Designing a minibinder for a Sphingomonas aerolata ArsR/SmtB family transcription factor

The target, an ArsR/SmtB family transcription factor from Sphingomonas aerolata: MGYLPPMDRERARAALAALGNATRLDMVELIAKAGDAGALPSALADAVGIPRNLLGAHLLVLEKSGIVTAERQGRNRICRIDAPTLSALAEFIEEYSRASDVRQDP

The starting minibinder: HNRYSEEEQQEAFNSLQKDFAEKGEELTSEQVKEMIAKAREVKAEVKDPKLAAQFDELISAMEDFALMNEMEEKAAQ

Modelled complex:
């Protein structure tokens, strides 16, 4: 069990905005299923069912938020989930739930 | 009064999405806002529902990116 540094509010807001789109949620799910092997952008576009040119715009948003990395391997860009970022976001959200439970253990 | 033929509407979409996707890391928040304004101007004349939806998706992505870019620009100052 490792300590995850708290995500600041602005980074959390950016990450939530990135996930708040149906296309990008589908992309994140597909990239996550690909695991360490990663996903090719062309395969993502086909699987999500959107034009390749729109996929690039959505991928840019996911990269900017830190949720997805896209690294060059030869001629390809390989998309992977940044698990620490997602874990930090999950912890950020959970902290709100813990704060609201103060009555449970007076 | 239509300022954009159907061909010009498609060309504007293609140009905007290409510039955004290829230059995104180099675009300032103001440049992205100008691209959003152009996209909305063209989309207002679009009759084809498929192209209109594509414009909406592109605009949504650009708006989210501009917000994130503004946050980074302020943090860097």
């Amino acid at each position: 069990m490792g300590y995850l540094p708290p995500m600041d509010r602005e980074r959390a807001r950016a990450a939530l905005a990135a996930l708040g789109n149906a296309t990008r949620l589908d992309m994140v799910e597909l990239i996550a299923k690909a695991g360490d092997a990663g996903a090719l952008p062309s395969a993502l576009a086909d699987a999500v069912g959107i034009p390749r040119n729109l996929l690039g715009a959505h991928l840019l948003v996911l990269e900017k938020s830190g949720i997805v990395t896209a690294e060059r391997q030869g001629r390809n860009r390989i998309c992977r989930i940044d698990a620490p970022t997602l874990s930090a976001l999950a912890e950020f959200i959970e902290e709100y739930s813990r704060a609201s439970d103060v009555r449970q253990d007076p | 009064h239509n300022r954009y033929s159907e061909e010009e509407q498609q060309e504007a979409f293609n140009s905007l999405q290409k510039d955004f996707a290829e230059k995104g890391e180099e675009l300032t928040s103001e440049q992205v806002k100008e691209m959003i304004a152009k996209a909305r101007e063209v989309k207002a004349e679009v009759k084809d529902p498929k192209l209109a939806a594509q414009f909406d998706e592109l605009i949504s992505a650009m708006e989210d990116f501009a917000l994130m870019n503004e946050m980074e620009e302020k943090a860097a100052q």

Every structure and outcome below reflects how a prediction model saw the interface, and none was measured in a laboratory.

Step 1. The edits K47E and L67F ranked better than the starting design. Binder position 47, in a loop, had no steady target contact as either residue. On binder helix 3, Leu67 had rested against target Arg13, and Phe67 reached target Ala17 as well. The broader ring plausibly covered this patch more fully, though neither edit was tested alone. Both were carried forward into the parent, the best design so far, from which the next step began.

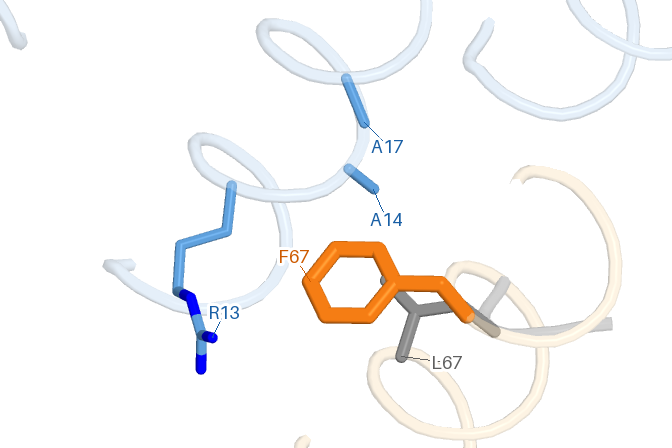
The L67F edit beside target Arg13, Ala14 and Ala17, with the old side chain in gray, the new one in orange and target residues in blue. These views use one predicted model apiece and draw its polar contacts as dashes; the text goes by what most predictions agree on, which may be fewer bonds.

Step 2. With Q17M and A61V, the design ranked far worse than the parent. On binder helix 1, Met17 added contact with target Leu54 but gave up glutamine's hydrogen bond to the backbone of target Asn53. On helix 3, Val61 touched target His58 in addition to Ala57. A branched side chain may have crowded the closely apposed helices there. Neither edit was kept.

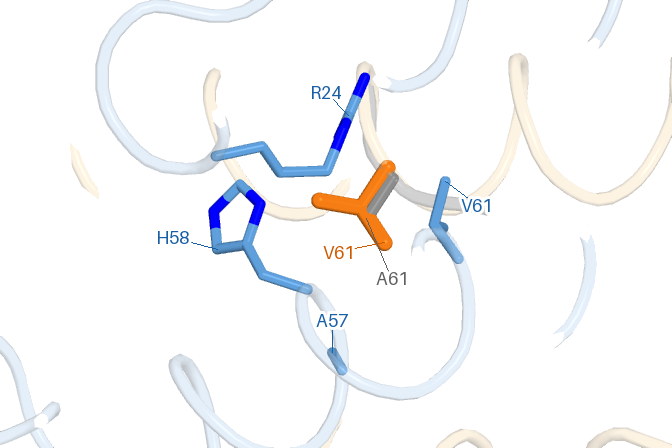
The A61V edit with target Arg24, Ala57, His58 and Val61.

Step 3. The pair L58Y and M71E was predicted to be deleterious and was dropped. On binder helix 3, Tyr58 pressed against target Leu54 and Ala57, which leucine had only grazed. Binder Glu71 formed a salt bridge with target Arg13 but lacked methionine's contact with Ala14. Meanwhile, binder Phe13 and Ala21 lost their packing, so local gains may have come at the expense of helix 1.

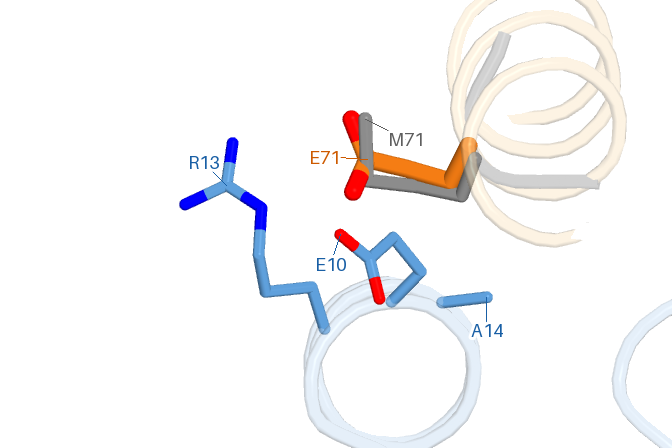
The M71E edit near target Glu10, Arg13 and Ala14.

Step 4. After S60N and D64T, the modelled interface improved. On binder helix 3, Ser60 had scarcely reached target Asn21, whereas the longer Asn60 hydrogen-bonded to both Asn21 and Arg24. Binder Thr64 exchanged aspartate's salt bridge with target Arg24 for a hydrogen bond and nestled against target Ala17, Arg24 and Val61. Having both a hydroxyl and a methyl group probably suited this partly polar, partly hydrophobic site. Binder Glu25 also gained a salt bridge to target Lys64. Both edits joined the parent.

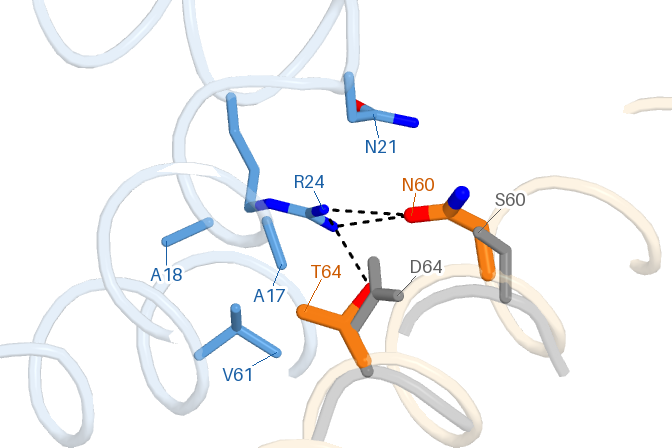
The D64T and S60N edits among target Ala17, Ala18, Asn21, Arg24 and Val61.

Step 5. Combining E25K with F65N made the modelled interface deteriorate sharply. In the parent, loop residue Glu25 had paired with target Lys64, while Phe65 on helix 3 covered target Leu60 and Lys64. The edited binder adopted a different pose, its Lys25 brushing target Arg9 and its Asn65 hydrogen-bonding to it. Reversing the charge while removing the ring likely undermined the original placement. The parent stood.

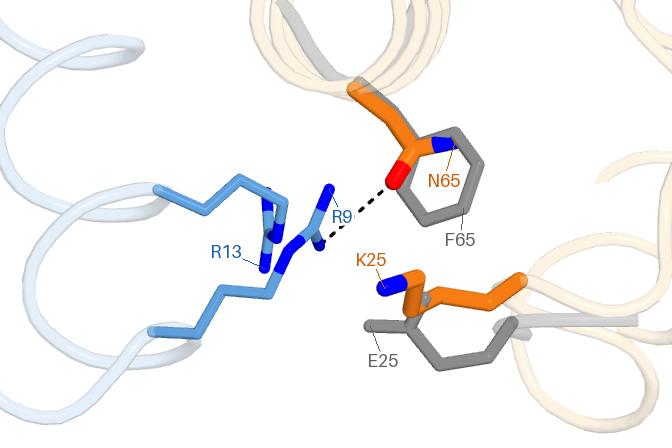
The F65N and E25K edits near target Arg9 and Arg13, with the old binder laid onto the new pose.

Step 6. The design carrying F20S and M68I ranked far worse and was set aside. Binder Phe20, on helix 1, had lain against target Ala57 and Leu60, and Met68, on helix 3, had spanned target Ala14, Ala18, Val61, Lys64 and Ser65. The pose shifted, leaving Ser20 with only glancing contacts and Ile68 against target Ser97. One or both of the original hydrophobic side chains probably helped to seat the binder.

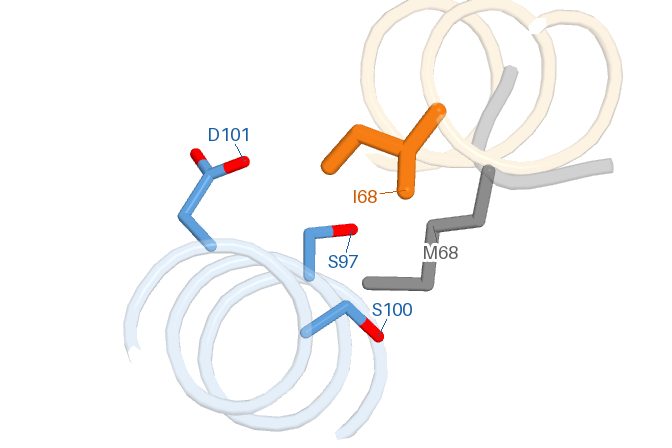
The M68I edit near target Ser97, Ser100 and Asp101, with the old binder superimposed on the new pose.

Step 7. Together, F13L and K18Q were predicted to be neutral, and the parent was retained. On binder helix 1, Phe13 had only brushed target Leu54, and Leu13 made no steady contact. Neither lysine nor glutamine at binder position 18 engaged the target, so there was apparently little to lose.

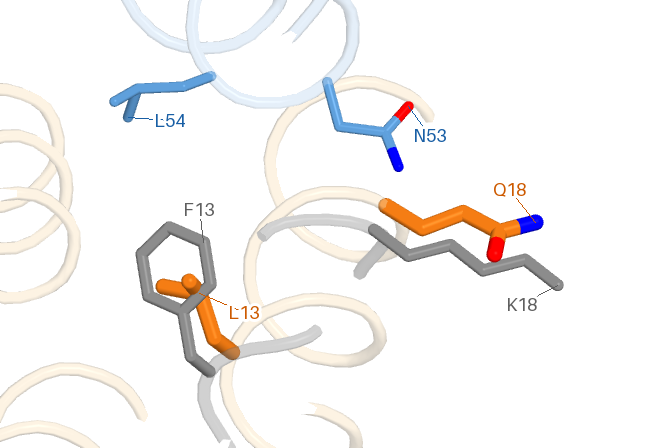
The F13L and K18Q edits with target Asn53 and Leu54.

Step 8. With T64N and F67H, the modelled interface deteriorated. On binder helix 3, Asn64 kept contact with target Val61 but lost Ala17 and Arg24, while His67 made none of phenylalanine's contacts. Binder Asn60 also lost its hydrogen bond to target Asn21. The more polar replacements seemed poorly matched to the nonpolar surface around target Ala17, and both were discarded.

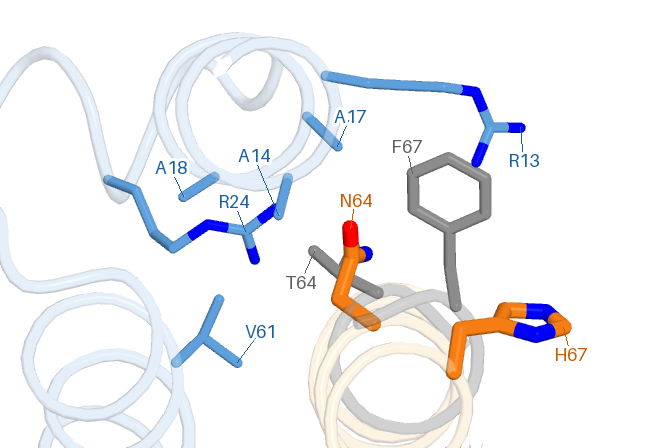
The T64N and F67H edits facing target Arg13, Ala14, Ala17, Ala18, Arg24 and Val61.

Step 9. The edits F20Y and A75V were predicted to be strongly deleterious and were not kept. Binder Tyr20 preserved the packing against target Ala57 and Leu60 and added a hydrogen bond to the Ala57 backbone. Near the end of binder helix 3, Val75 only skimmed target Asp8 and Glu10, much as alanine had skimmed Glu10. These contacts did not explain the large decline.

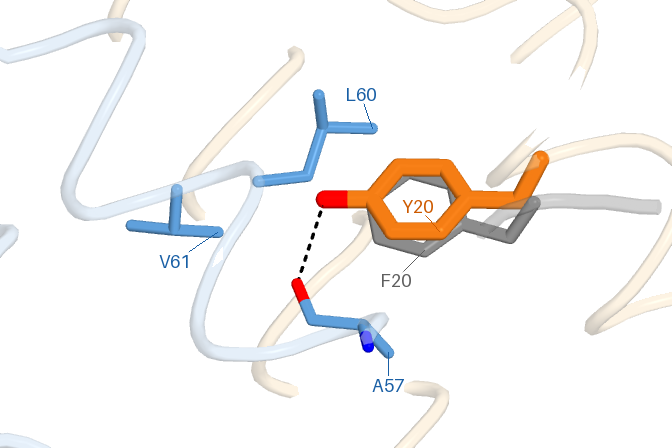
The F20Y edit beside target Ala57, Leu60 and Val61.

Step 10. Introducing F67E and M68E gave a design that ranked worse. Binder Glu67 found no steady partner, although phenylalanine there had touched the positively charged target Arg13. Of methionine's broad footprint, binder Glu68 retained only target Lys64. Carboxylates were probably poor substitutes on a surface formed by alanines, valine and the hydrocarbon stems of basic residues. The parent was unchanged.

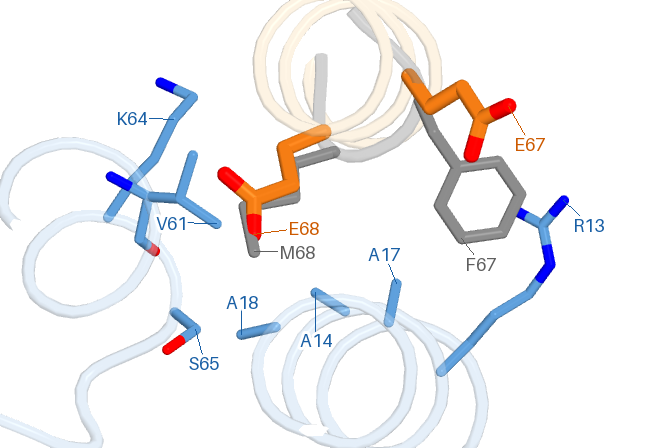
The M68E and F67E edits with target Arg13, Ala14, Ala17, Ala18, Val61, Lys64 and Ser65.

Step 11. Under Q17E and F67T, the modelled interface deteriorated greatly, so neither was carried forward. Binder Glu17 stayed against target Asn53 and added packing and a backbone hydrogen bond with Leu54. However, the small Thr67 lost touch with target Arg13 and Ala17, and binder Thr64 no longer leaned on target Arg24. Losses along helix 3 may have outweighed the new bond, though the glutamate could also have been costly.

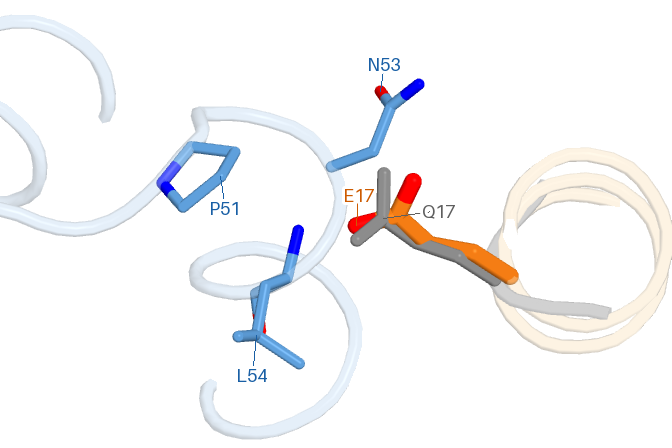
The Q17E edit near target Pro51, Asn53 and Leu54.

Step 12. The combination of G24L and E57T ranked far worse and was rejected. In the binder loop, Leu24 made fuller contact with target Leu60 than glycine had, but binder Phe65 lost that same partner and Glu25 lost its salt bridge. On helix 3, Thr57 still touched target Leu54 and His58, without glutamate's hydrogen bonds to Thr23 and His58. Threonine was presumably too short to make them.

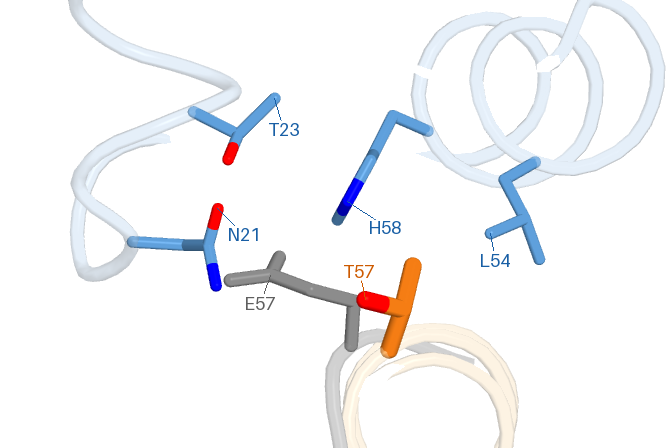
The E57T edit among target Asn21, Thr23, Leu54 and His58.

Step 13. Paired edits A61S and F67M were predicted to be highly deleterious. Binder Ser61 met target Ala57 as alanine had, while Met67 held target Arg13 but not Ala17. Binder Thr64 lost both its hydrogen bond and its packing with target Arg24. Even modest substitutions thus appeared able to disturb a neighbor along the helix face. The parent stayed in place.

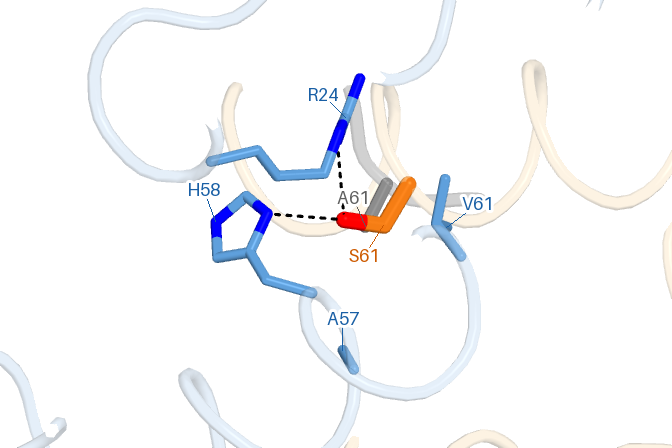
The A61S edit with target Arg24, Ala57, His58 and Val61.

Step 14. With T64D and F65Q, the design ranked far worse and went no further. The binder could not be placed with confidence, so no new contacts could be assigned. Aspartate at binder position 64 had been compatible with a defined pose before step 4. That cast suspicion on removing Phe65 from target Leu60 and Lys64, or on the two changes combined.

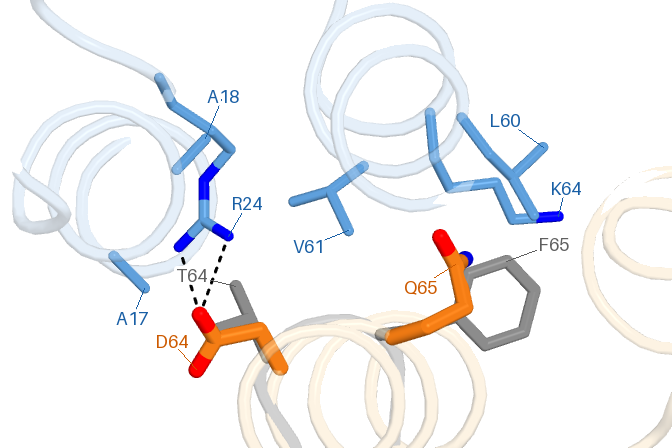
The T64D and F65Q edits with target Ala17, Ala18, Arg24, Leu60, Val61 and Lys64.

Step 15. After F13R and N60L, the modelled interface deteriorated severely. Binder position 13 stayed marginal, grazing target Pro51 instead of Leu54. Binder Leu60, similar in size to asparagine but lacking its amide, could not hydrogen-bond to target Asn21 and Arg24, and binder Glu57 lost its packing against target His58. This suggested that the site needed a polar partner. Both edits were dropped.

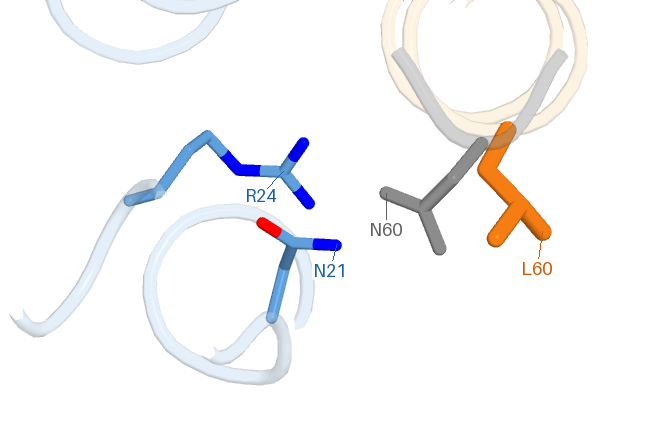
The N60L edit beside target Asn21 and Arg24.

Step 16. The edits K18G and E72D ranked worse and were not adopted. Binder position 18 still had no steady contact, and Asp72 on helix 3 preserved the salt bridge to target Lys64, although binder Met71 slipped off target Arg13. The contacts at the edited positions offered no explanation. Glycine and aspartate both favor helices less than the residues they replaced, which may have mattered.

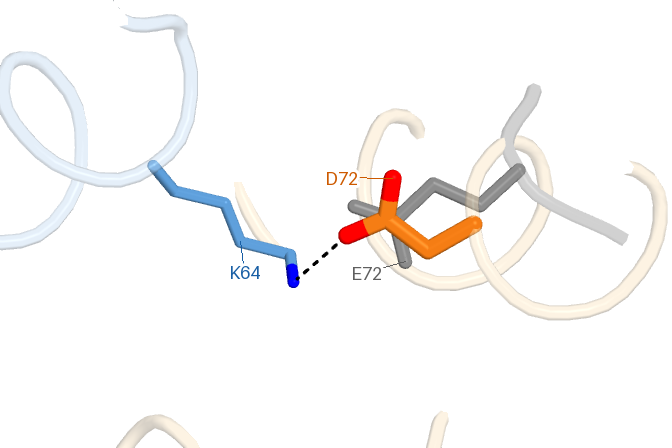
The E72D edit next to target Lys64.

Step 17. Taken together, A61L and F65Q were predicted to be strongly deleterious, and the parent remained. Binder Ala61 had sat against target Ala57, and Phe65 against target Leu60 and Lys64, but the variant had no reliable placement. Leucine may have been too bulky at position 61. Each design lacking Phe65 had changed or lost its pose, though always with a second edit present.

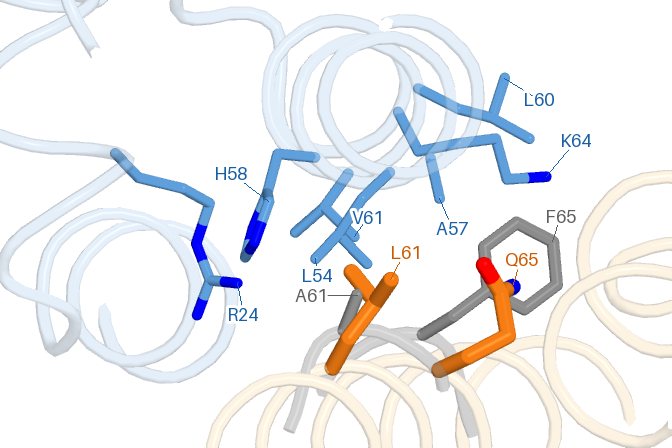
The A61L and F65Q edits with target Arg24, Leu54, Ala57, His58, Leu60, Val61 and Lys64.

Step 18. The design with A21T and G24A ranked about the same as the parent and did not replace it. On binder helix 1, Thr21 remained at the fringe of target Gly56 and Ala57 and also brushed Leu60. In the loop, Ala24 settled against target Leu60, while binder Glu25 lost its salt bridge to target Lys64. The gain and loss may have offset each other.

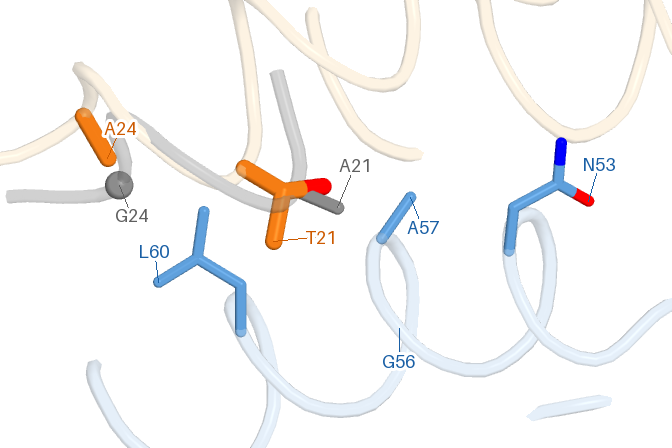
The A21T and G24A edits near target Asn53, Gly56, Ala57 and Leu60.

Step 19. The pair Q17A and K18S was predicted to be beneficial, and both were kept. On binder helix 1, Ala17 maintained contact with target Asn53, which Ser18 now touched lightly. Elsewhere, binder Asn14 gained a hydrogen bond to target Asn53, binder Ala21 closed onto target Gly56, and binder Glu57 added a hydrogen bond to target Asn21. Smaller side chains may have let the helix settle more snugly, although neither edit was isolated.

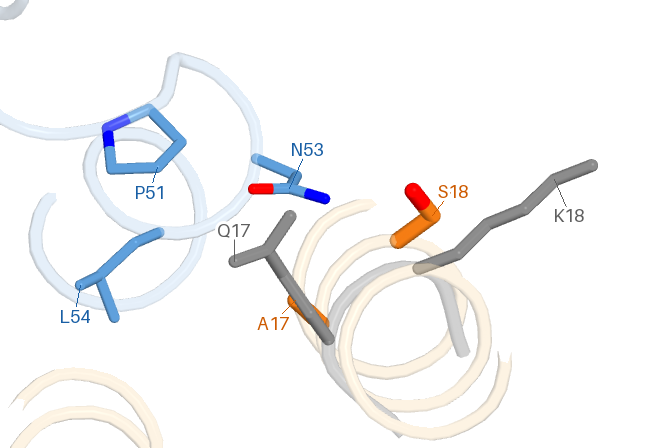
The Q17A and K18S edits beside target Pro51, Asn53 and Leu54.

The best design overall came from step 19. It carried Q17A, K18S, K47E, S60N, D64T and L67F, ranked far better than the start, and had a confidently predicted interface.

Its sequence: HNRYSEEEQQEAFNSLASDFAEKGEELTSEQVKEMIAKAREVKAEVEDPKLAAQFDELINAMETFAFMNEMEEKAAQ

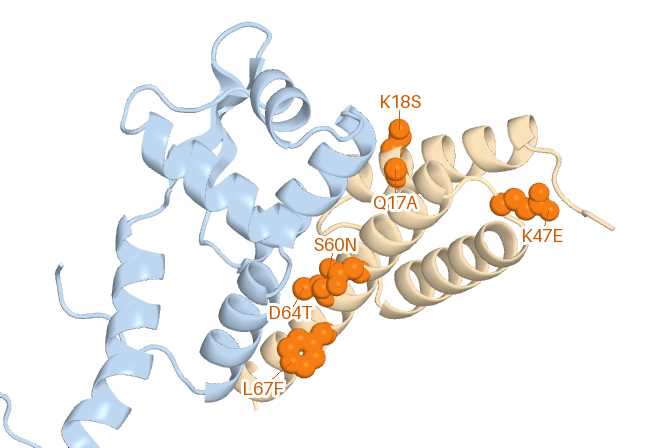
The whole final complex, with the target in pale blue, the binder in pale orange and the side chains that differ from the start as orange spheres.

Because edits came in pairs, the preferences of single positions remained inferences. The predictions favored a binder whose helix 3 carried most of the interface. Opposite target Asn21, Thr23, Arg24 and His58, they favored hydrogen-bonding side chains with enough reach, as in binder Glu57 and Asn60, followed by a small Ala61 and a Thr64 able both to bond and to pack. Farther along, they favored large hydrophobic residues: binder Phe65 over target Leu60 and Lys64, Phe67 over target Arg13 and Ala17, and Met68 between target Ala14, Lys64 and Ser65. The acidic binder residues Glu25 and Glu72 complemented target Lys64. On helix 1, the preferred arrangement was Phe20 against target Ala57 and Leu60, with small residues at binder positions 17 and 18 near target Asn53.

The predictions disfavored designs that replaced those hydrophobic residues with polar or charged ones, enlarged binder position 61, or removed the hydrogen bonds from positions 57 and 60. An added contact was not enough by itself, since several variants gained a hydrogen bond or salt bridge and still ranked worse. The favored designs extended the interface while keeping its central packing and polar network intact.